The target is a DUF1801 domain-containing protein from the Bacteroidota/Chlorobiota group.

Target sequence: MPLSKRMPAAARQLESKRTGTFDDLLRQRPPELQEIALRLRALVWAAFPKSQETIWPTGWRMALYKEHAETCGIQVNNGYCNLYFMRGAELPDPDGLLVGTGKKIRHVKVRSIEELEQLSPLLKKLLRQAKKLAKGKEG

Starting nanobody, numbered sequentially along the chain: EVQLVESGGGLVQPGGSLRLSCAASGGISLLDVIGWFRQAPGKEREFVAAIQFFFEKTAYADSVKGRFTISADNSKNTAYLQMNSLKPEDTAVYYCAKLDNGQFTDWGQGTLVTVSS

Predicted complex (target, then binder):
């Protein structure tokens, strides 16, 4: 049976390609944003060294990190990077760093290297807590 | 490799409602897009609705706008299609599929919806 492969025009904003490398996210971004993204990646891999990295270089411009389930992600936007926590609503957040209105997903926005350096100890703590949730099972 | 399983089909009277589920197992990402399609006897498979899990962005075919609502439960890796105000022309086998590089693939086996008095 032939499959309809045509994506309707209304759904084009949903399209994203699951092929690429982390460097593809950095392409055409200012050097400061590239450095923020690379440092966030290093923080993620320190907490999730066995995670599988999957890159969506166009559309969403994200890297997602999966052990059993997707745990966190990095989005490279215009002017900032986001560090996403897929179970962010369940994380202890005494410093009020996490933003988002969805049921589970939260993020921290990072706009500069100075901000990243100030946030880094807190981000490490959040990532350690996200690792503990991932070991405890998918919700 | 992802496997998709549709459920929730059945016989319903015109004006009635049904909720379909598309449960994913295996290699699905929150950034993946799940689409619902339907195929009536003798017709080509046509697009119904799609959702992107992460941001919950949606798209609908014009023929179902206002009557059907697609949603997702990321904790269950499941997309739902709430079908209200059903009409006999909605009778079809409903399939879900995953979008991969501009094409829908990984089709489920389908669930039959019959709208008949």
């Amino acid at each position: 049976m032939p499959l309809s492969k045509r994506m309707p025009a209304a759904a084009r904003q949903l399209e994203s390609k699951r092929t690429g490398t982390f460097d593809d996210l950095l392409r055409q971004r200012p050097p400061e944003l590239q450095e923020i993204a690379l440092r966030l990646r290093a923080l993620v891999w320190a907490a999730f060294p066995k995670s599988q990295e999957t890159i969506w270089p166009t559309g969403w411009r994200m890297a997602l990190y999966k052990e059993h389930a997707e745990t966190c992600g990095i989005q490279v936007n215009n002017g900032y990077c986001n560090l996403y926590f897929m179970r962010g609503a369940e994380l202890p957040d005494p410093d009020g760093l996490l933003v988002g209105t969805g049921k589970k997903i939260r993020h921290v926005k990072v706009r500069s290297i100075e901000e990243l350096e100030q946030l880094s100890p807190l981000l490490k703590k959040l990532l350690r807590q996200a690792k503990k949730l991932a070991k405890g099972k998918e919700g | 490799e992802v496997q998709l399983v549709e459920s929730g089909g059945g016989l319903v009277q015109p004006g009635g409602s049904l909720r379909l589920s598309c449960a994913a197992s295996g290699g699905i990402s929150l950034l993946d897009v799940i689409g619902w399609f339907r195929q009536a006897p003798g017709k080509e498979r046509e697009f119904v609705a799609a959702i992107q899990f992460f941001f919950e962005k949606t798209a609908y075919a014009d023929s179902v706008k206002g009557r059907f609502t697609i949603s997702a439960d990321n904790s269950k890796n499941t997309a739902y299609l709430q079908m209200n105000s059903l009409k006999p022309e909605d009778t079809a086998v409903y399939y879900c599929a995953k979008l991969d590089n501009g094409q829908f693939t990984d089709w489920g086996q389908g669930t039959l919806v019959t709208v008949s008095s």

All structures and binding effects here are inferred by computation, not observed in experiments.

Trial 1 makes the change Q103E in CDR3, and predicted affinity is maintained, with the starting design as the reference. Q103 lies against K5 in the target's N-terminal loop. Glutamate keeps that contact and hydrogen-bonds to target S4, while binder F104 reaches target P8. These additions bring no clear benefit, so the reference stands.

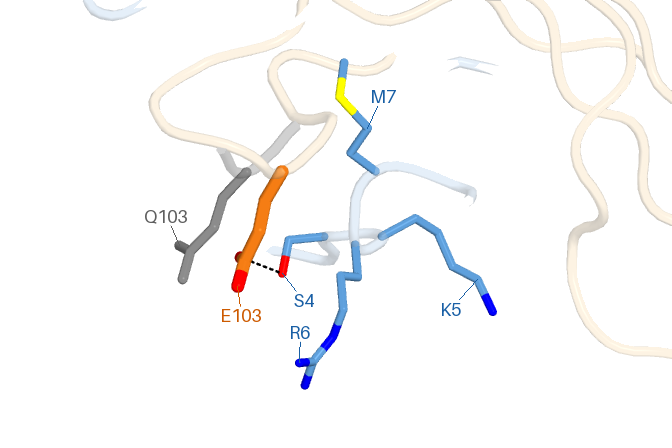
Q103E near target S4, K5, R6 and M7, with the old side chain gray, the new one orange and target residues blue. These views use one predicted model apiece and draw its polar contacts as dashes; only those that persist from model to model count as bonds in the text.

Trial 2 combines E56G in CDR2 with T105S in CDR3, and the model suggests lower affinity. Neither original residue holds a steady contact, and the variant cannot be placed reliably, so contacts do not explain the loss. Glycine may make its loop too flexible. Both changes are dropped.

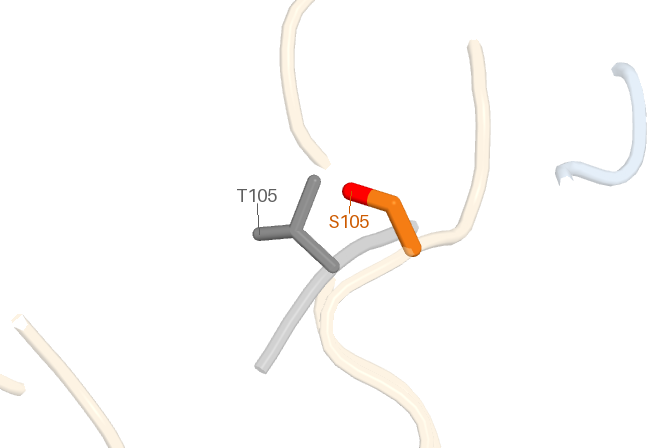
T105S, with no target residue close enough to be drawn.

In trial 3, G26D in CDR1 and F54L in CDR2 make the binder no more or less sticky in the prediction. G26 only grazes target K66, whereas D26 hydrogen-bonds to it through the backbone. F54 sits on a hydrophobic patch formed by target M62, Y84, M86 and I105, and the smaller leucine loses Y84. Gains and losses may cancel, and neither change is kept.

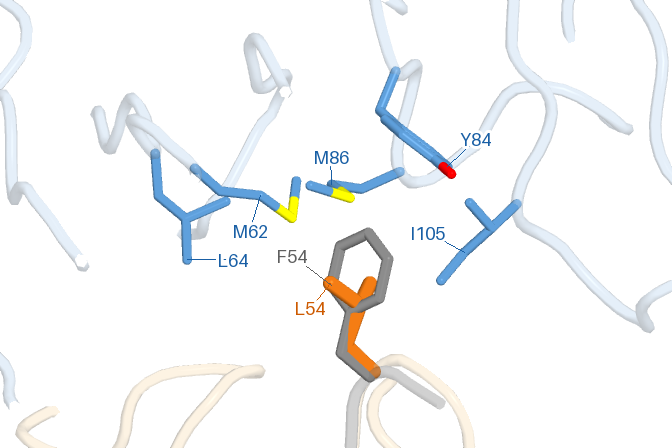
F54L beside target M62, L64, Y84, M86 and I105.

Trial 4 pairs S29A in CDR1 with F54Y, and computed affinity decreases. S29 touches target W56 and hydrogen-bonds to target E70. Alanine lacks the hydroxyl for that bond, while tyrosine brings a hydroxyl to the hydrophobic patch. Either could be costly, but the variant's position is too uncertain to tell. The reference is unchanged.

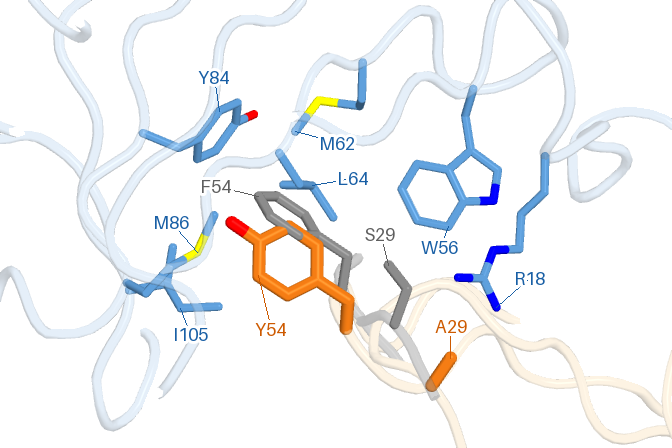
F54Y and S29A, with target R18, W56, M62, L64, Y84, M86 and I105.

Trial 5 introduces L31M in CDR1 together with F54M, and the model suggests higher affinity. M31 retains leucine's contacts with target W56, W60 and M62 but lets go of L64. M54 covers the same patch as phenylalanine, and binder F55 loses target M62. Since no contacts are added, the gain may reflect flexible methionines fitting these surfaces more comfortably. The pair shares the credit and enters the reference.

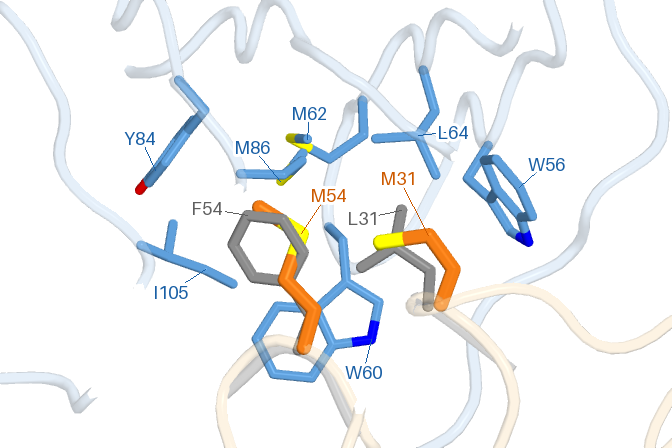
F54M and L31M among target W56, W60, M62, L64, Y84, M86 and I105.

In trial 6, F55I in CDR2 and F104V in CDR3 make the binder much less sticky in the prediction. F55 rests against the target's aromatic W60 and Y84. F104 contacts target M7 and P8 and forms a backbone hydrogen bond with K5. Smaller, branched side chains probably cover these surfaces poorly, though the model finds no dependable arrangement to show it. Both phenylalanines stay.

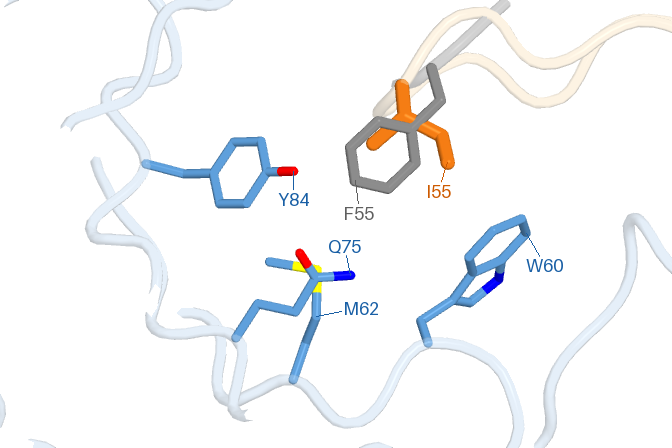
F55I next to target W60, M62, Q75 and Y84.

Trial 7 tests I51L in CDR2, and predicted affinity holds steady. Either isomer only brushes target L14, so the swap has little to alter at the interface. I51 remains.

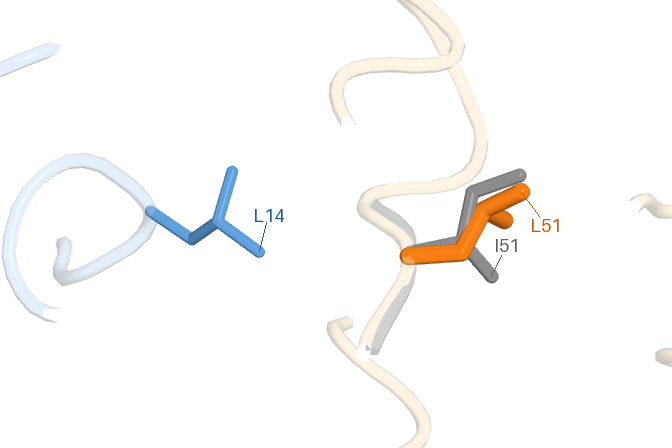
I51L near target L14.

Trial 8 makes the single change M54I, which the model suggests lowers affinity. M54 spans target M62, Y84, M86 and I105, while the isoleucine variant has no reliable placement. Hydrophobicity alone is evidently insufficient: isoleucine is shorter and branches next to the backbone, which may suit this patch or the loop poorly. Methionine stays.

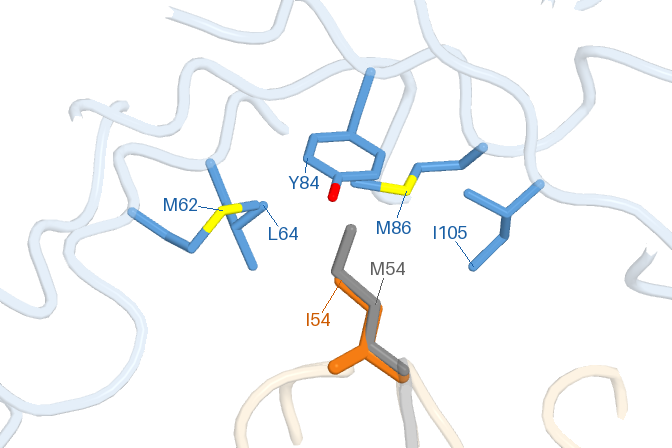
M54I facing target M62, L64, Y84, M86 and I105.

In trial 9, F55Y and the CDR3 change D100E leave the binder far less sticky by computation. F55 lies against target W60 and Y84, whereas D100 has no steady partner. The added hydroxyl may be hard to accommodate, but with two changes and no trustworthy structure, the cause is unresolved. Neither is adopted.

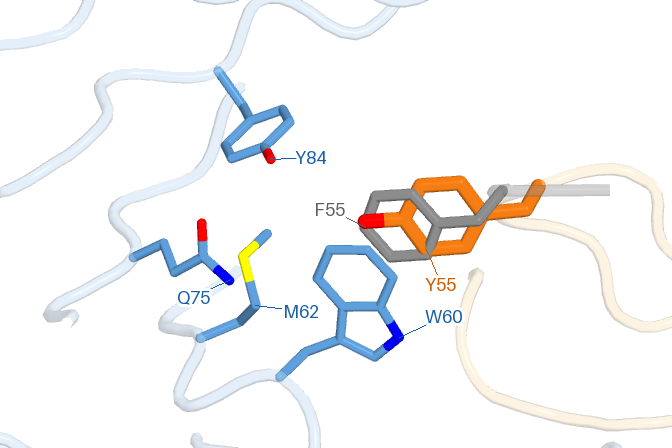
F55Y alongside target W60, M62, Q75 and Y84.

Trial 10 combines L30Q in CDR1 with Q103E, and predicted affinity increases. Q30 preserves the backbone hydrogen bond to target E70 but gives up leucine's close fit against E70 and M86. E103 loses glutamine's contacts with target S4 and K5. The contacts do not explain the gain. Q103E was neutral in an earlier background, which points tentatively to L30Q. Both join the reference.

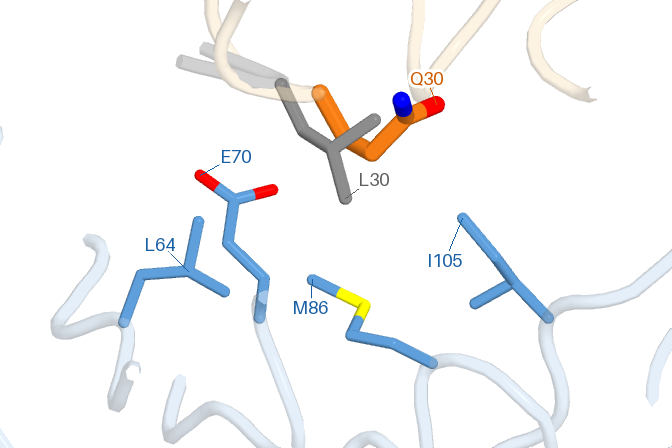
L30Q with target L64, E70, M86 and I105.

Trial 11 pairs K57H in CDR2 with G102N in CDR3, and the model leaves affinity where it was. Histidine keeps lysine's contact with target W60 but loses L14. Where G102 barely reaches the target, N102 touches M7 and E15 and hydrogen-bonds to the backbones of M7 and S16. The two effects may offset each other, and neither change is kept.

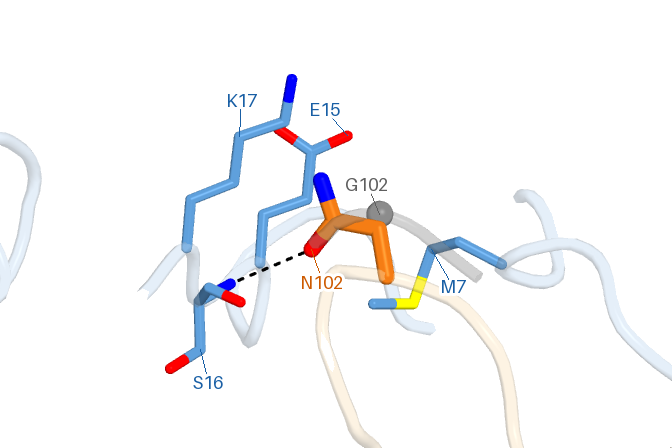
G102N beside target M7, E15, S16 and K17.

In trial 12, L99Y and G102L, both in CDR3, make the binder stickier in the prediction. Y99 keeps leucine's contact with target M7 but not E15, and L102 only skims target R6. Elsewhere, binder F104 gains target R6 and framework D73 meets target K103. The larger side chains may settle the loop and shift the binder favorably. The pair is carried forward.

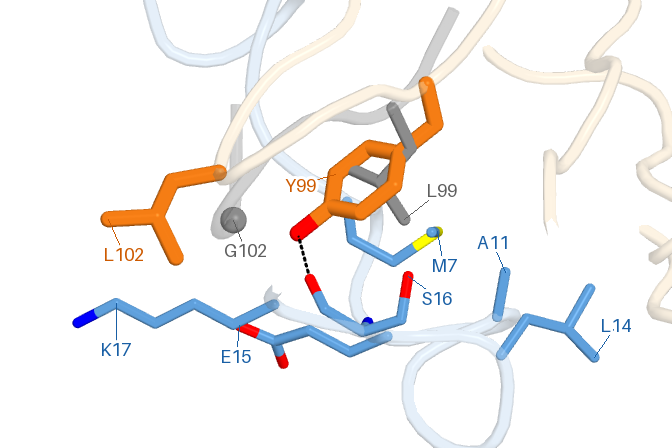
L99Y and L102's replacement of glycine (G102L), with target M7, A11, L14, E15, S16 and K17.

Trial 13 tries L102N, and computed affinity is maintained. In place of leucine's slight contact with target R6, asparagine hydrogen-bonds to target K17, and binder Y99 bonds to target E15. Such bonds may merely replace ones made with water. Position 102 seems to accept either polarity, and leucine stays.

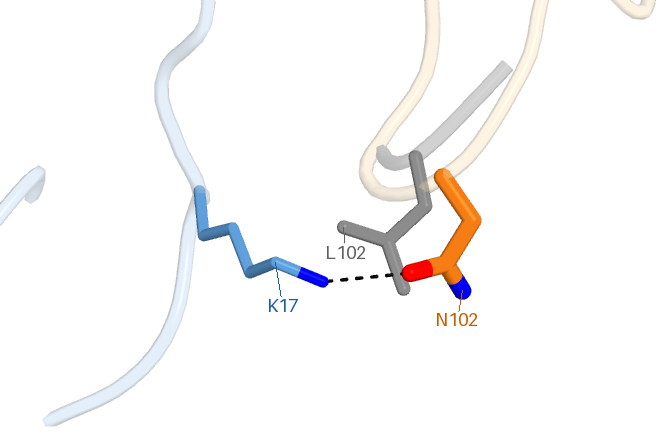
L102N near target K17.

Trial 14 combines S29A and F55I, and the model suggests much lower affinity. In the reference, S29 hydrogen-bonds to target E70, and F55 contacts target W60, Q75 and Y84. The variant lacks both the hydroxyl and the ring and cannot be positioned with confidence. Each change has accompanied a loss before, though neither is tested alone. Both are discarded.

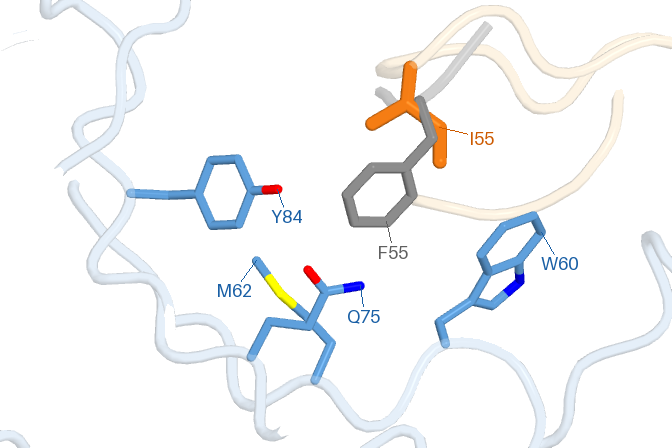
F55I laid onto the earlier design's pose, with target W60, M62, Q75 and Y84.

In trial 15, L102V and F104M render the binder less sticky by prediction. Like leucine, V102 makes only glancing contact. M104 keeps the backbone bond to target K5 and lies against it, but loses phenylalanine's contacts with R6, M7 and P8. The missing ring is the likelier cause, and the reference stands.

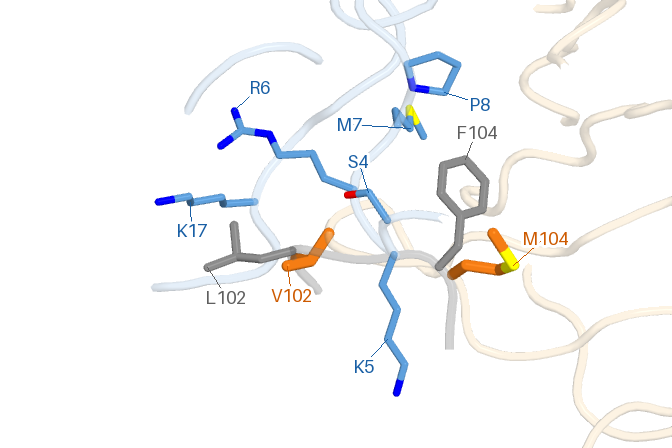
F104M and L102V along target S4, K5, R6, M7, P8 and K17.

Trial 16 makes the change E103I, and predicted affinity increases. In the current reference, E103 touches only target K5. Isoleucine contacts both K5 and R6, and binder L102 gains a backbone hydrogen bond with target S16. Lysine and arginine have hydrocarbon stems, and covering these appears more useful here than offering an opposite charge. The change is kept.

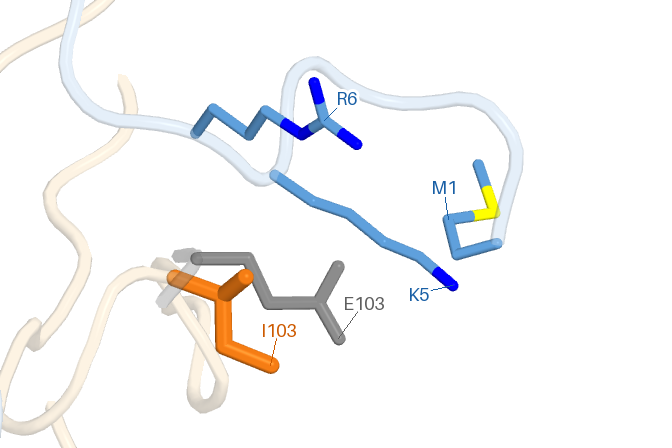
E103I beside target M1, K5 and R6.

This design is the best overall. It carries L30Q, L31M, F54M, L99Y, G102L and Q103I, has a confidently modelled interface, and is predicted to bind far better than the start.

Final sequence: EVQLVESGGGLVQPGGSLRLSCAASGGISQMDVIGWFRQAPGKEREFVAAIQFMFEKTAYADSVKGRFTISADNSKNTAYLQMNSLKPEDTAVYYCAKYDNLIFTDWGQGTLVTVSS

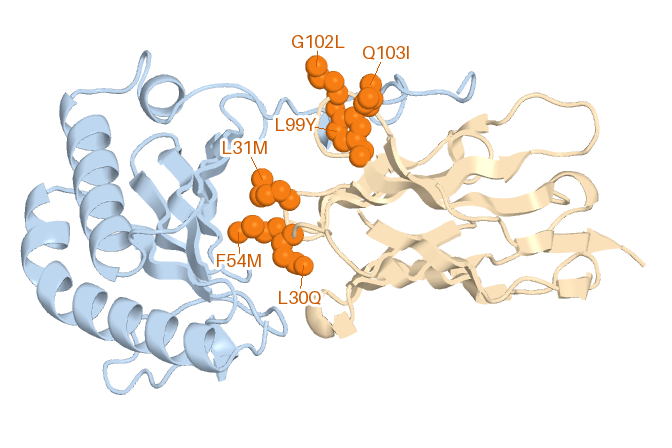
The final complex, with the target pale blue, the binder pale orange and side chains that differ from the start as orange spheres.

The predictions favor a binder that engages two regions of this target. On the sheet and neighboring loops, they favor flexible methionines: binder M31 against target W56, W60 and M62, and binder M54 against target M62, Y84, M86 and I105. Beside these, binder F55 covers target W60 and Y84, while S29 and the backbone of Q30 hydrogen-bond to target E70.

Along the target's N-terminal stretch, they favor an aromatic F104 against M7, a hydrophobic I103 against K5 and R6, and Y99 near M7 and E15, paired with leucine or asparagine at binder position 102. They disfavor isoleucine at 54 and, less certainly because the changes come in pairs, tyrosine at 54 or replacement of S29, F55 or F104. Extra hydrogen bonds alone do not reliably raise predicted affinity, and the shape of the nonpolar side chains appears to matter more.